The binder covers a mostly helical face of a PA2169 family four-helix-bundle protein from Pseudomonadota, where small and hydrophobic residues lie among charged ones. Every structure and change in binding described here is computed, not measured.

Target: MTQRDALIKTLNDLTEVCKDGEYGFHLCAEHAKARDVKASLEIRSEECRASAIALQAQVADLGGTPESGGTARGALHRGWVAIRSALARYDDLAMLEECERGEDIAVARYADALAKDLPVDMRALVEAQYQGVQRNHAKVKAMRDALRAAT

Starting minibinder: QNEADKELKKVARELIADLFKKNPEAEKLYKSGDDEALIAAVRESTGGNIFAAFIVRIYLKYFRKQ

This is the structural model for those sequences.
């Protein structure tokens, strides 16, 4: 694998994370009952969308094919109805517990990308997005913990 | 609601089947009923996709035994 191809793969792996977050947090926000939970998750969905666009632009600039979908594009791409059916059985606390587990993996994916040798401008972009994932992970934990304390 | 549950079962079975293709050892987790380990394996195989985890968790809890 060439250095350029390795960069494209790294950026597309993160694009995949962001697209999953964009769709995931949007659907969780639609489902959430608590207003502050809805607002926080929708903001994160919009951040994931913007992050994906920035990564996709970098992939295109490298001459690669930007990742356009998430990791479960096969089964889950057709599974919109399945996702809504599953969410119907989640309250806000259970949903946030699963969101936190997903974000834990997203944090690790960004850390792995930053451990690689990235050009300075790409490193700055990925570092800024990593800080965003870390902030959202902490926010999701705080909302989960607040709901645990209230129940 | 029956139609939504049918779709959930179908997608969950596809996700689990895809996991078994990638990691045959996961079939042992399914057969032993180690649901949290199986869900973690699904989460890992989908790169942290929270929807895959949502769907499989509900499938294992409510529909595998029906």
């Amino acid at each position: 694998m060439t250095q350029r191809d390795a960069l494209i793969k790294t950026l597309n792996d993160l694009t995949e994370v962001c697209k999953d977050g964009e769709y995931g947090f949007h659907l969780c926000a639609e489902h959430a009952k608590a207003r502050d939970v809805k607002a926080s998750l929708e903001i994160r969905s919009e951040e994931c969308r913007a992050s994906a666009i920035a990564l996709q632009a970098q992939v295109a600039d490298l001459g690669g094919t930007p990742e356009s979908g998430g990791t479960a594009r096969g089964a889950l791409h057709r599974g919109w109805v399945a996702i809504r059916s599953a969410l119907a059985r989640y309250d806000d606390l259970a949903m946030l517990e699963e969101c936190e587990r997903g974000e834990d993996i997203a944090v690790a994916r960004y850390a792995d990308a930053l451990a690689k040798d990235l050009p300075v401008d790409m490193r700055a972009l990925v570092e800024a997005q990593y800080q965003g994932v870390q902030r959202n992970h902490a926010k999701v934990k705080a909302m989960r913990d607040a709901l645990r304390a209230a129940t | 609601q029956n139609e939504a549950d049918k779709e959930l079962k179908k997608v969950a079975r596809e996700l689990i089947a895809d996991l078994f293709k990638k990691n045959p050892e996961a079939e042992k987790l399914y057969k032993s009923g180690d649901d949290e380990a199986l869900i973690a394996a699904v989460r890992e195989s989908t790169g942290g996709n929270i929807f895959a985890a949502f769907i499989v968790r509900i499938y294992l809890k409510y529909f595998r035994k029906q």

Binder helix 4 lies against target residues including G24, L27, I83 and Y90, while helix 1 covers the stretch around target A82. The target's D20, R78, R89, E98 and R109 offer polar partners. Mutations are always in the binder, and each mutant is made from the parent, the best design so far.

## Mutant 1

A4->L/R43->F/F63->Q changes three sites. A4 grazes target V81 and S85, R43 forms a salt bridge with target E98, and F63 rests on target R89. The binder bearing these mutations is predicted to fall far short of the parent. No reliable complex emerges, so the lost salt bridge is only a suspect.

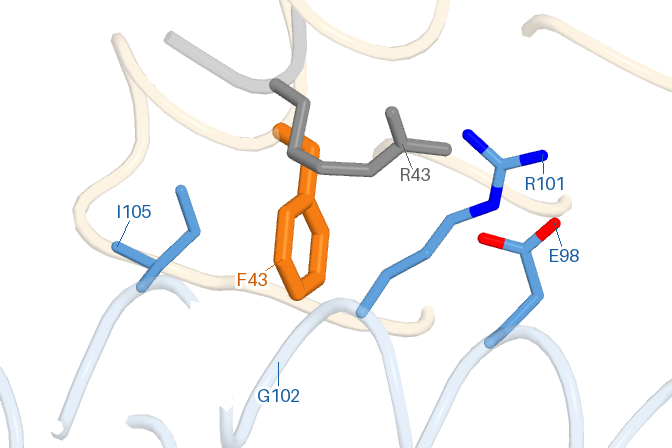
R43->F near target E98, R101 and I105, with the old side chain gray, the new orange and target residues blue. Here and below, any dashes link polar atoms that lie close in one sampled model; some don't hold up in repeat predictions, and the text doesn't count them.

## Mutant 2

In N49->D/I50->Y/F54->M, the original N49 hydrogen-bonds to target D20, I50 covers target G24 and G102, and F54 sits among target C28, L87, Y90, M95 and E98. Given these mutations, the model expects roughly unaltered binding, and the parent stays. D49 loses the hydrogen bond, Y50 keeps only G102, and M54 gives up C28 and M95. The contacts do not explain why this costs so little.

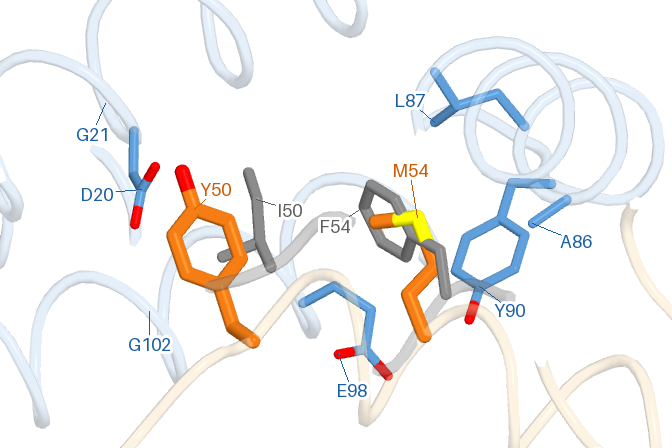
F54->M and I50->Y beside target L87, Y90, E98 and G102.

## Mutant 3

G47->N/F51->L/A53->M alters a loop and helix 4. The G47 backbone hydrogen-bonds to target R109, F51 meets target Y23, G24, L27 and I83, and A53 touches target E98. This variant is a keeper, predicted to bind far better, and becomes the parent. N47 also bonds to R109, L51 adds target L76 to the old ring's partners, and M53 makes only glancing contact. Leucine may fit this hydrophobic patch better than a rigid ring, though its contribution is not isolated.

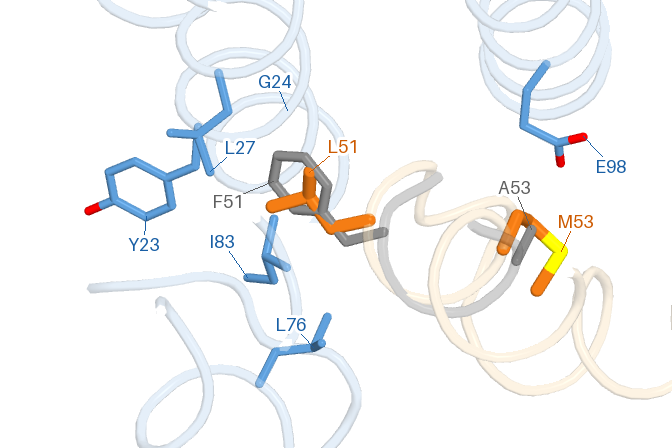
F51->L and A53->M with target Y23, L27, L76, I83 and E98.

## Mutant 4

A52->F/I55->Y/I58->M lies within helix 4. A52 brushes target L76, I55 contacts target A82 and I83, and I58 meets target A86, R89 and Y90. Relative to the parent, these mutations greatly weaken the predicted association. The model finds no convincing placement, perhaps because two new rings crowd the helices.

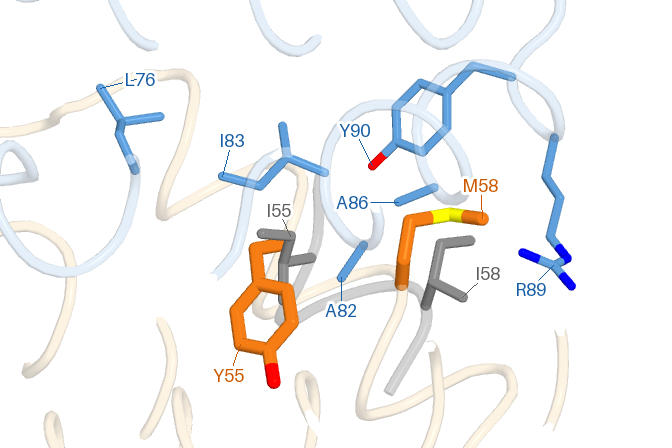
I58->M and I55->Y facing target A82, I83, A86 and Y90.

## Mutant 5

L15->Y/M53->Q replaces a leucine lying on target A75 and a methionine skimming target Y90 and E98. The thing to know about this pair is that it sharply weakens the modelled interaction. With no dependable structure, the cause is uncertain, but tyrosine may be too bulky beside A75.

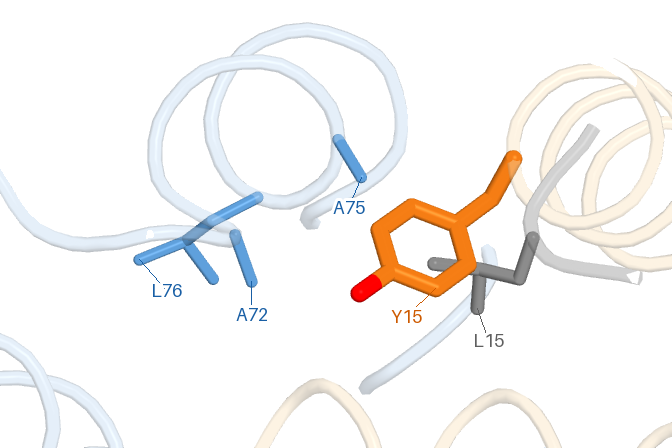
L15->Y near target A72, A75 and L76.

## Mutant 6

I50->L/I55->T exchanges two isoleucines: I50, now against target G24, F25 and C99, and I55, against target A82 and I83. Applied to this binder, the pair is predicted to be detrimental. L50 keeps its partners and adds target E98, but T55 scarcely reaches I83, and helix 1 loses some packing. Polar threonine plausibly suits this nonpolar spot poorly.

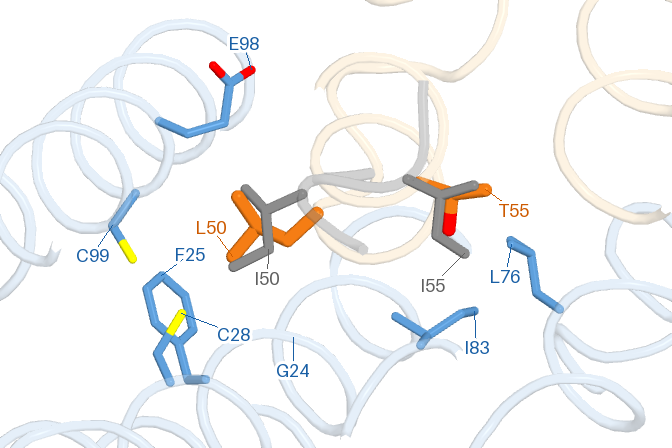
I50->L and I55->T with target G24, F25, I83 and C99.

## Mutant 7

G48->F/I50->L repeats the mutation over target G24, F25 and C99, and replaces a loop glycine that grazes target G102 and I105. The binder bearing both performs far below the parent in the prediction. F48 finds no lasting partner, L50 loses C99, and binder N47 loses its bond to target R109. The loop may need glycine's flexibility, although L50 could share the blame.

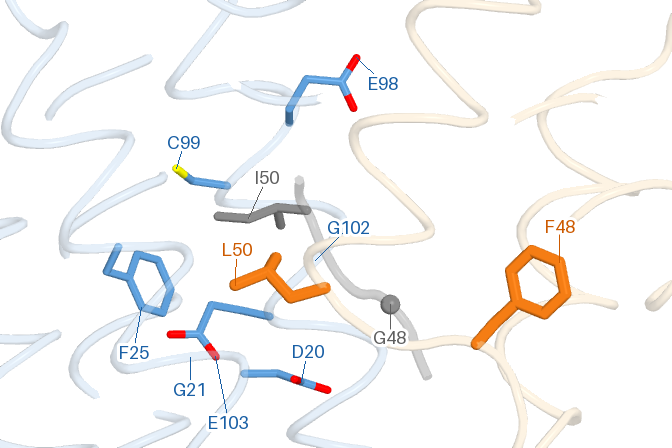
I50->L and G48->F near target D20, F25, C99 and G102.

## Mutant 8

I55->H/F63->Y changes residues resting on target A82 and I83, and on target R89, respectively. Given this pair, the model expects greatly diminished binding. H55 touches target G79 and I83, Y63 has no stable contact, and binder L8 loses target A82, S85 and A86. A polar ring at position 55 may displace helix 1.

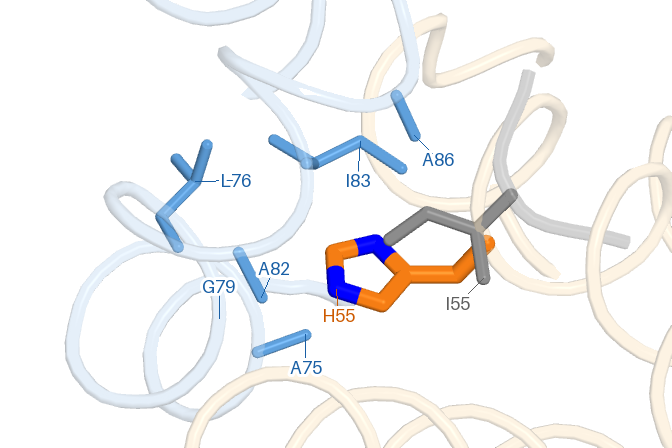
I55->H among target G79, A82 and I83.

## Mutant 9

E7->P/V11->L/L15->M reworks helix 1, where E7 touches target A82, L15 touches target A75, and V11 touches both. This variant is one to drop, with far worse predicted binding. Its placement is unresolved. Proline, which cannot donate a backbone hydrogen bond, may disturb the helix.

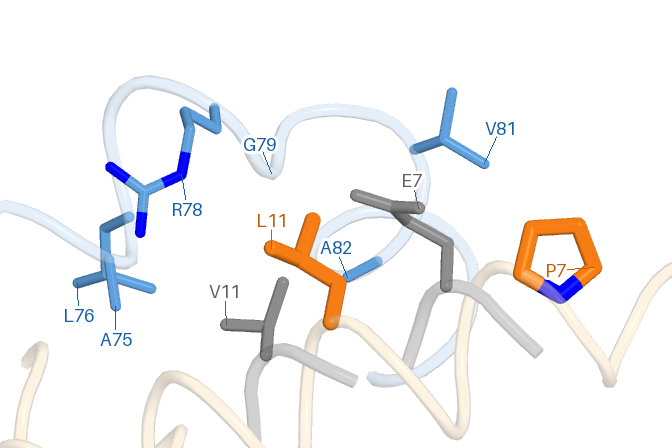
V11->L and E7->P, laid onto the parent's pose, near target A75, V81 and A82.

## Mutant 10

In D18->G/L51->V/I58->F, D18 starts without a steady partner, L51 spans target Y23, G24, L27, L76 and I83, and I58 meets target A86, R89 and Y90. Relative to the parent, the computed association is much weaker. G18 stays unengaged, V51 retains only L27 and I83, and F58 just brushes R89. Valine seems too short for its patch, and glycine may also loosen helix 1.

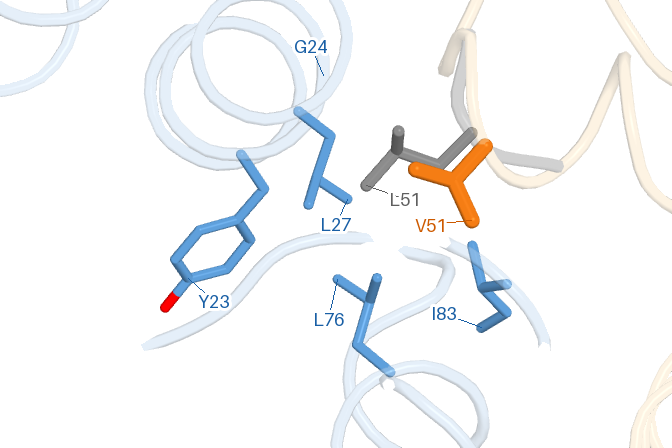
L51->V with target Y23, G24, L27, L76 and I83.

## Mutant 11

E14->D/R57->Y involves two salt bridges, E14 to target R78 and R57 to target E98. The point to remember is that the predicted interaction weakens severely. No trustworthy complex results. Aspartate has less reach and tyrosine has no positive charge, so both bridges may suffer.

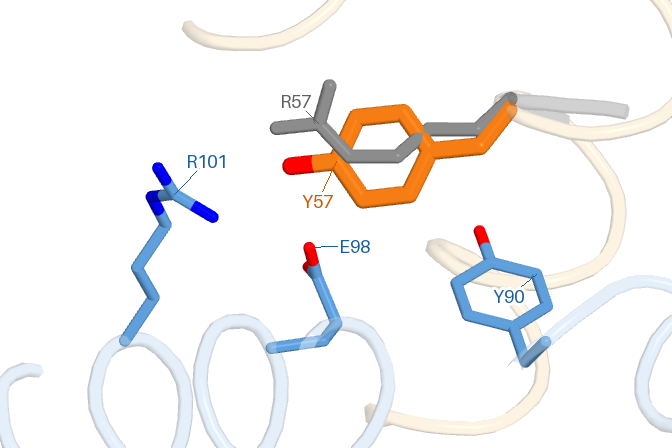
R57->Y, laid onto the parent's pose, beside target Y90, E98 and R101.

## Mutant 12

K10->A/R57->K replaces a lysine with no consistent target contact and the arginine paired with target E98. In this binder, the pair is predicted to benefit binding, and it is carried forward. K57 keeps the bridge and still lies near the like-charged target R101, while A10 gains no partner. The contacts leave the gain unexplained, though alanine may steady helix 1.

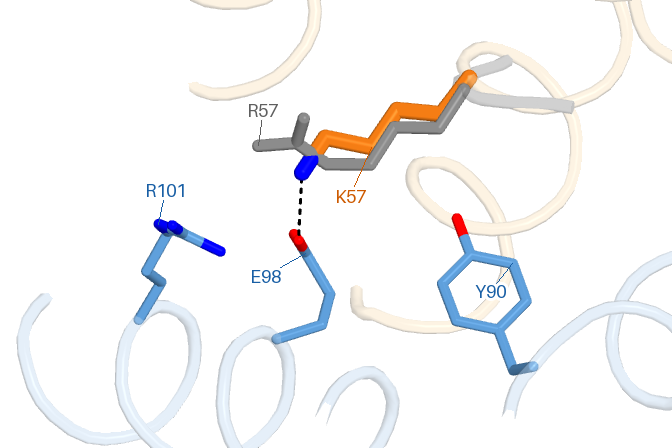
R57->K beside target Y90, E98 and R101.

## Mutant 13

In E44->R/N49->I/L51->F, the original E44 pairs with target R109, N49 hydrogen-bonds to target D20 and the T71 backbone, and L51 fills the patch around target L27. The binder bearing these mutations is expected to underperform the parent badly. The model cannot place it with confidence. Repulsion from R109, lost hydrogen bonds and the restored ring could all contribute.

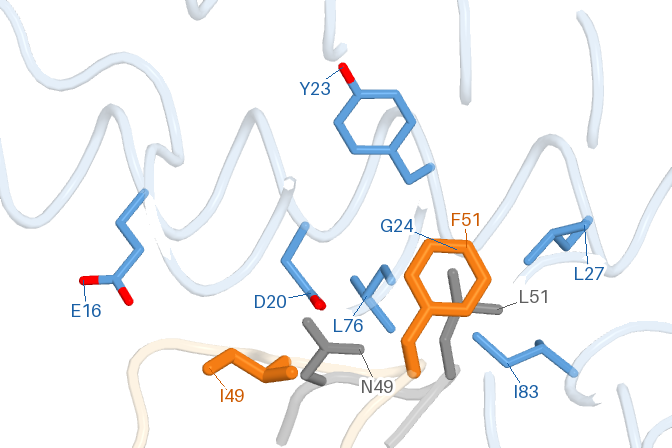
L51->F and N49->I near target D20, Y23, L27 and I83.

## Mutant 14

L51->F/K57->R/Y62->H changes that same leucine, the lysine bridging to target E98, and a tyrosine lying on target R89. Given these, the model expects much poorer binding. F51 reaches only target L27 and I83, R57 keeps the bridge, H62 hardly meets R89, and helix 1 loses packing on target A82. This again suggests that leucine fits position 51 better.

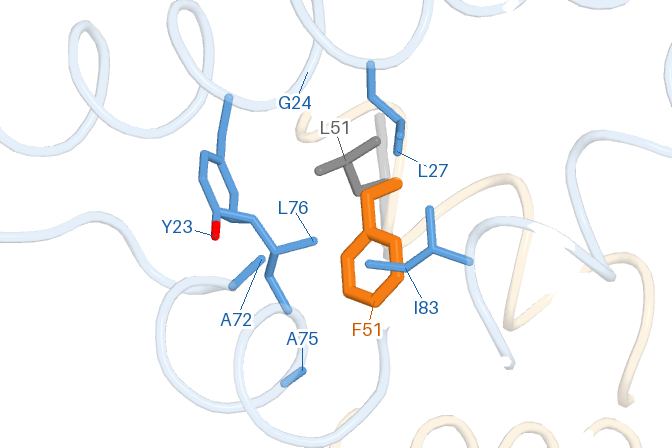
L51->F among target Y23, L27, L76 and I83.

## Mutant 15

A4->E/E7->A shifts a negative charge along helix 1. A4 skims target V81, A82 and S85, while E7 rests on A82. This variant is set aside, as it is predicted to bind worse. Yet E4 forms a salt bridge with target R84, and A7 touches both V81 and A82. The contacts do not account for the decline, so an added salt bridge is no guarantee of improvement.

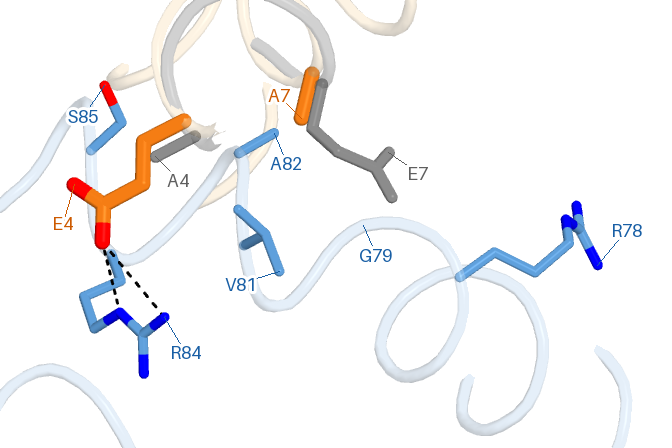
A4->E and E7->A facing target V81, A82, R84 and S85.

## Mutant 16

V11->M/I55->V/I58->T lengthens one side chain and shortens two. V11 touches target A75 and A82, I55 target A82 and I83, and I58 target A86, R89 and Y90. Relative to the parent, these mutations strengthen the predicted association, and they are kept. M11 adds target L76, R78 and I83, while V55 gives up A82 and T58 gives up Y90. Trimming helix 4 may leave room for flexible methionine to spread across the hydrophobic surface.

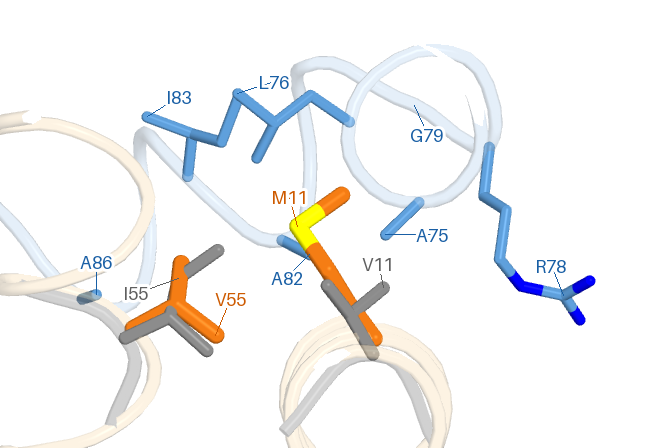
V11->M and I55->V with target A75, L76, R78, A82 and I83.

## What the target favors

The best design combines mutants 3, 12 and 16, giving K10->A/V11->M/G47->N/F51->L/A53->M/I55->V/R57->K/I58->T. It has a confidently modelled interface and is predicted to bind far better than the start.

Final sequence: QNEADKELKAMARELIADLFKKNPEAEKLYKSGDDEALIAAVRESTNGNILAMFVVKTYLKYFRKQ

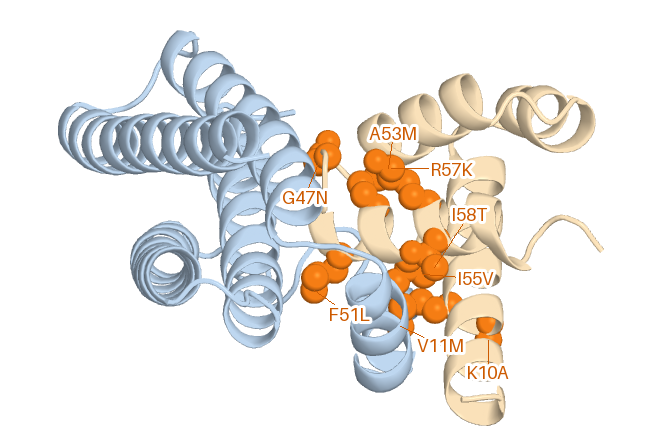
The final complex, with the target pale blue, the binder pale orange and side chains that differ from the start as orange spheres.

Because mutations always come in groups, preferences at single positions are inferences. The predictions favor a hydrophobic core on the binder: I50 over target G24 and F25, leucine at 51 between target L27 and L76, and a modest aliphatic residue at 55 against target I83. F54 lies by target L87 and Y90, although methionine there and tyrosine at 50 are tolerated in one mutant. On helix 1, L8 and a flexible M11 cover target A82 and its neighbors.

Around this core, the favored designs keep positive residues at 43 and 57 for target E98, glutamate at 14 for target R78, and asparagines at 47 and 49 for target R109 and D20. The predictions argue against combinations that remove those salt bridges, put proline or glycine into helix 1, or place rings at binder positions 15, 48, 51, 52, 55 or 58.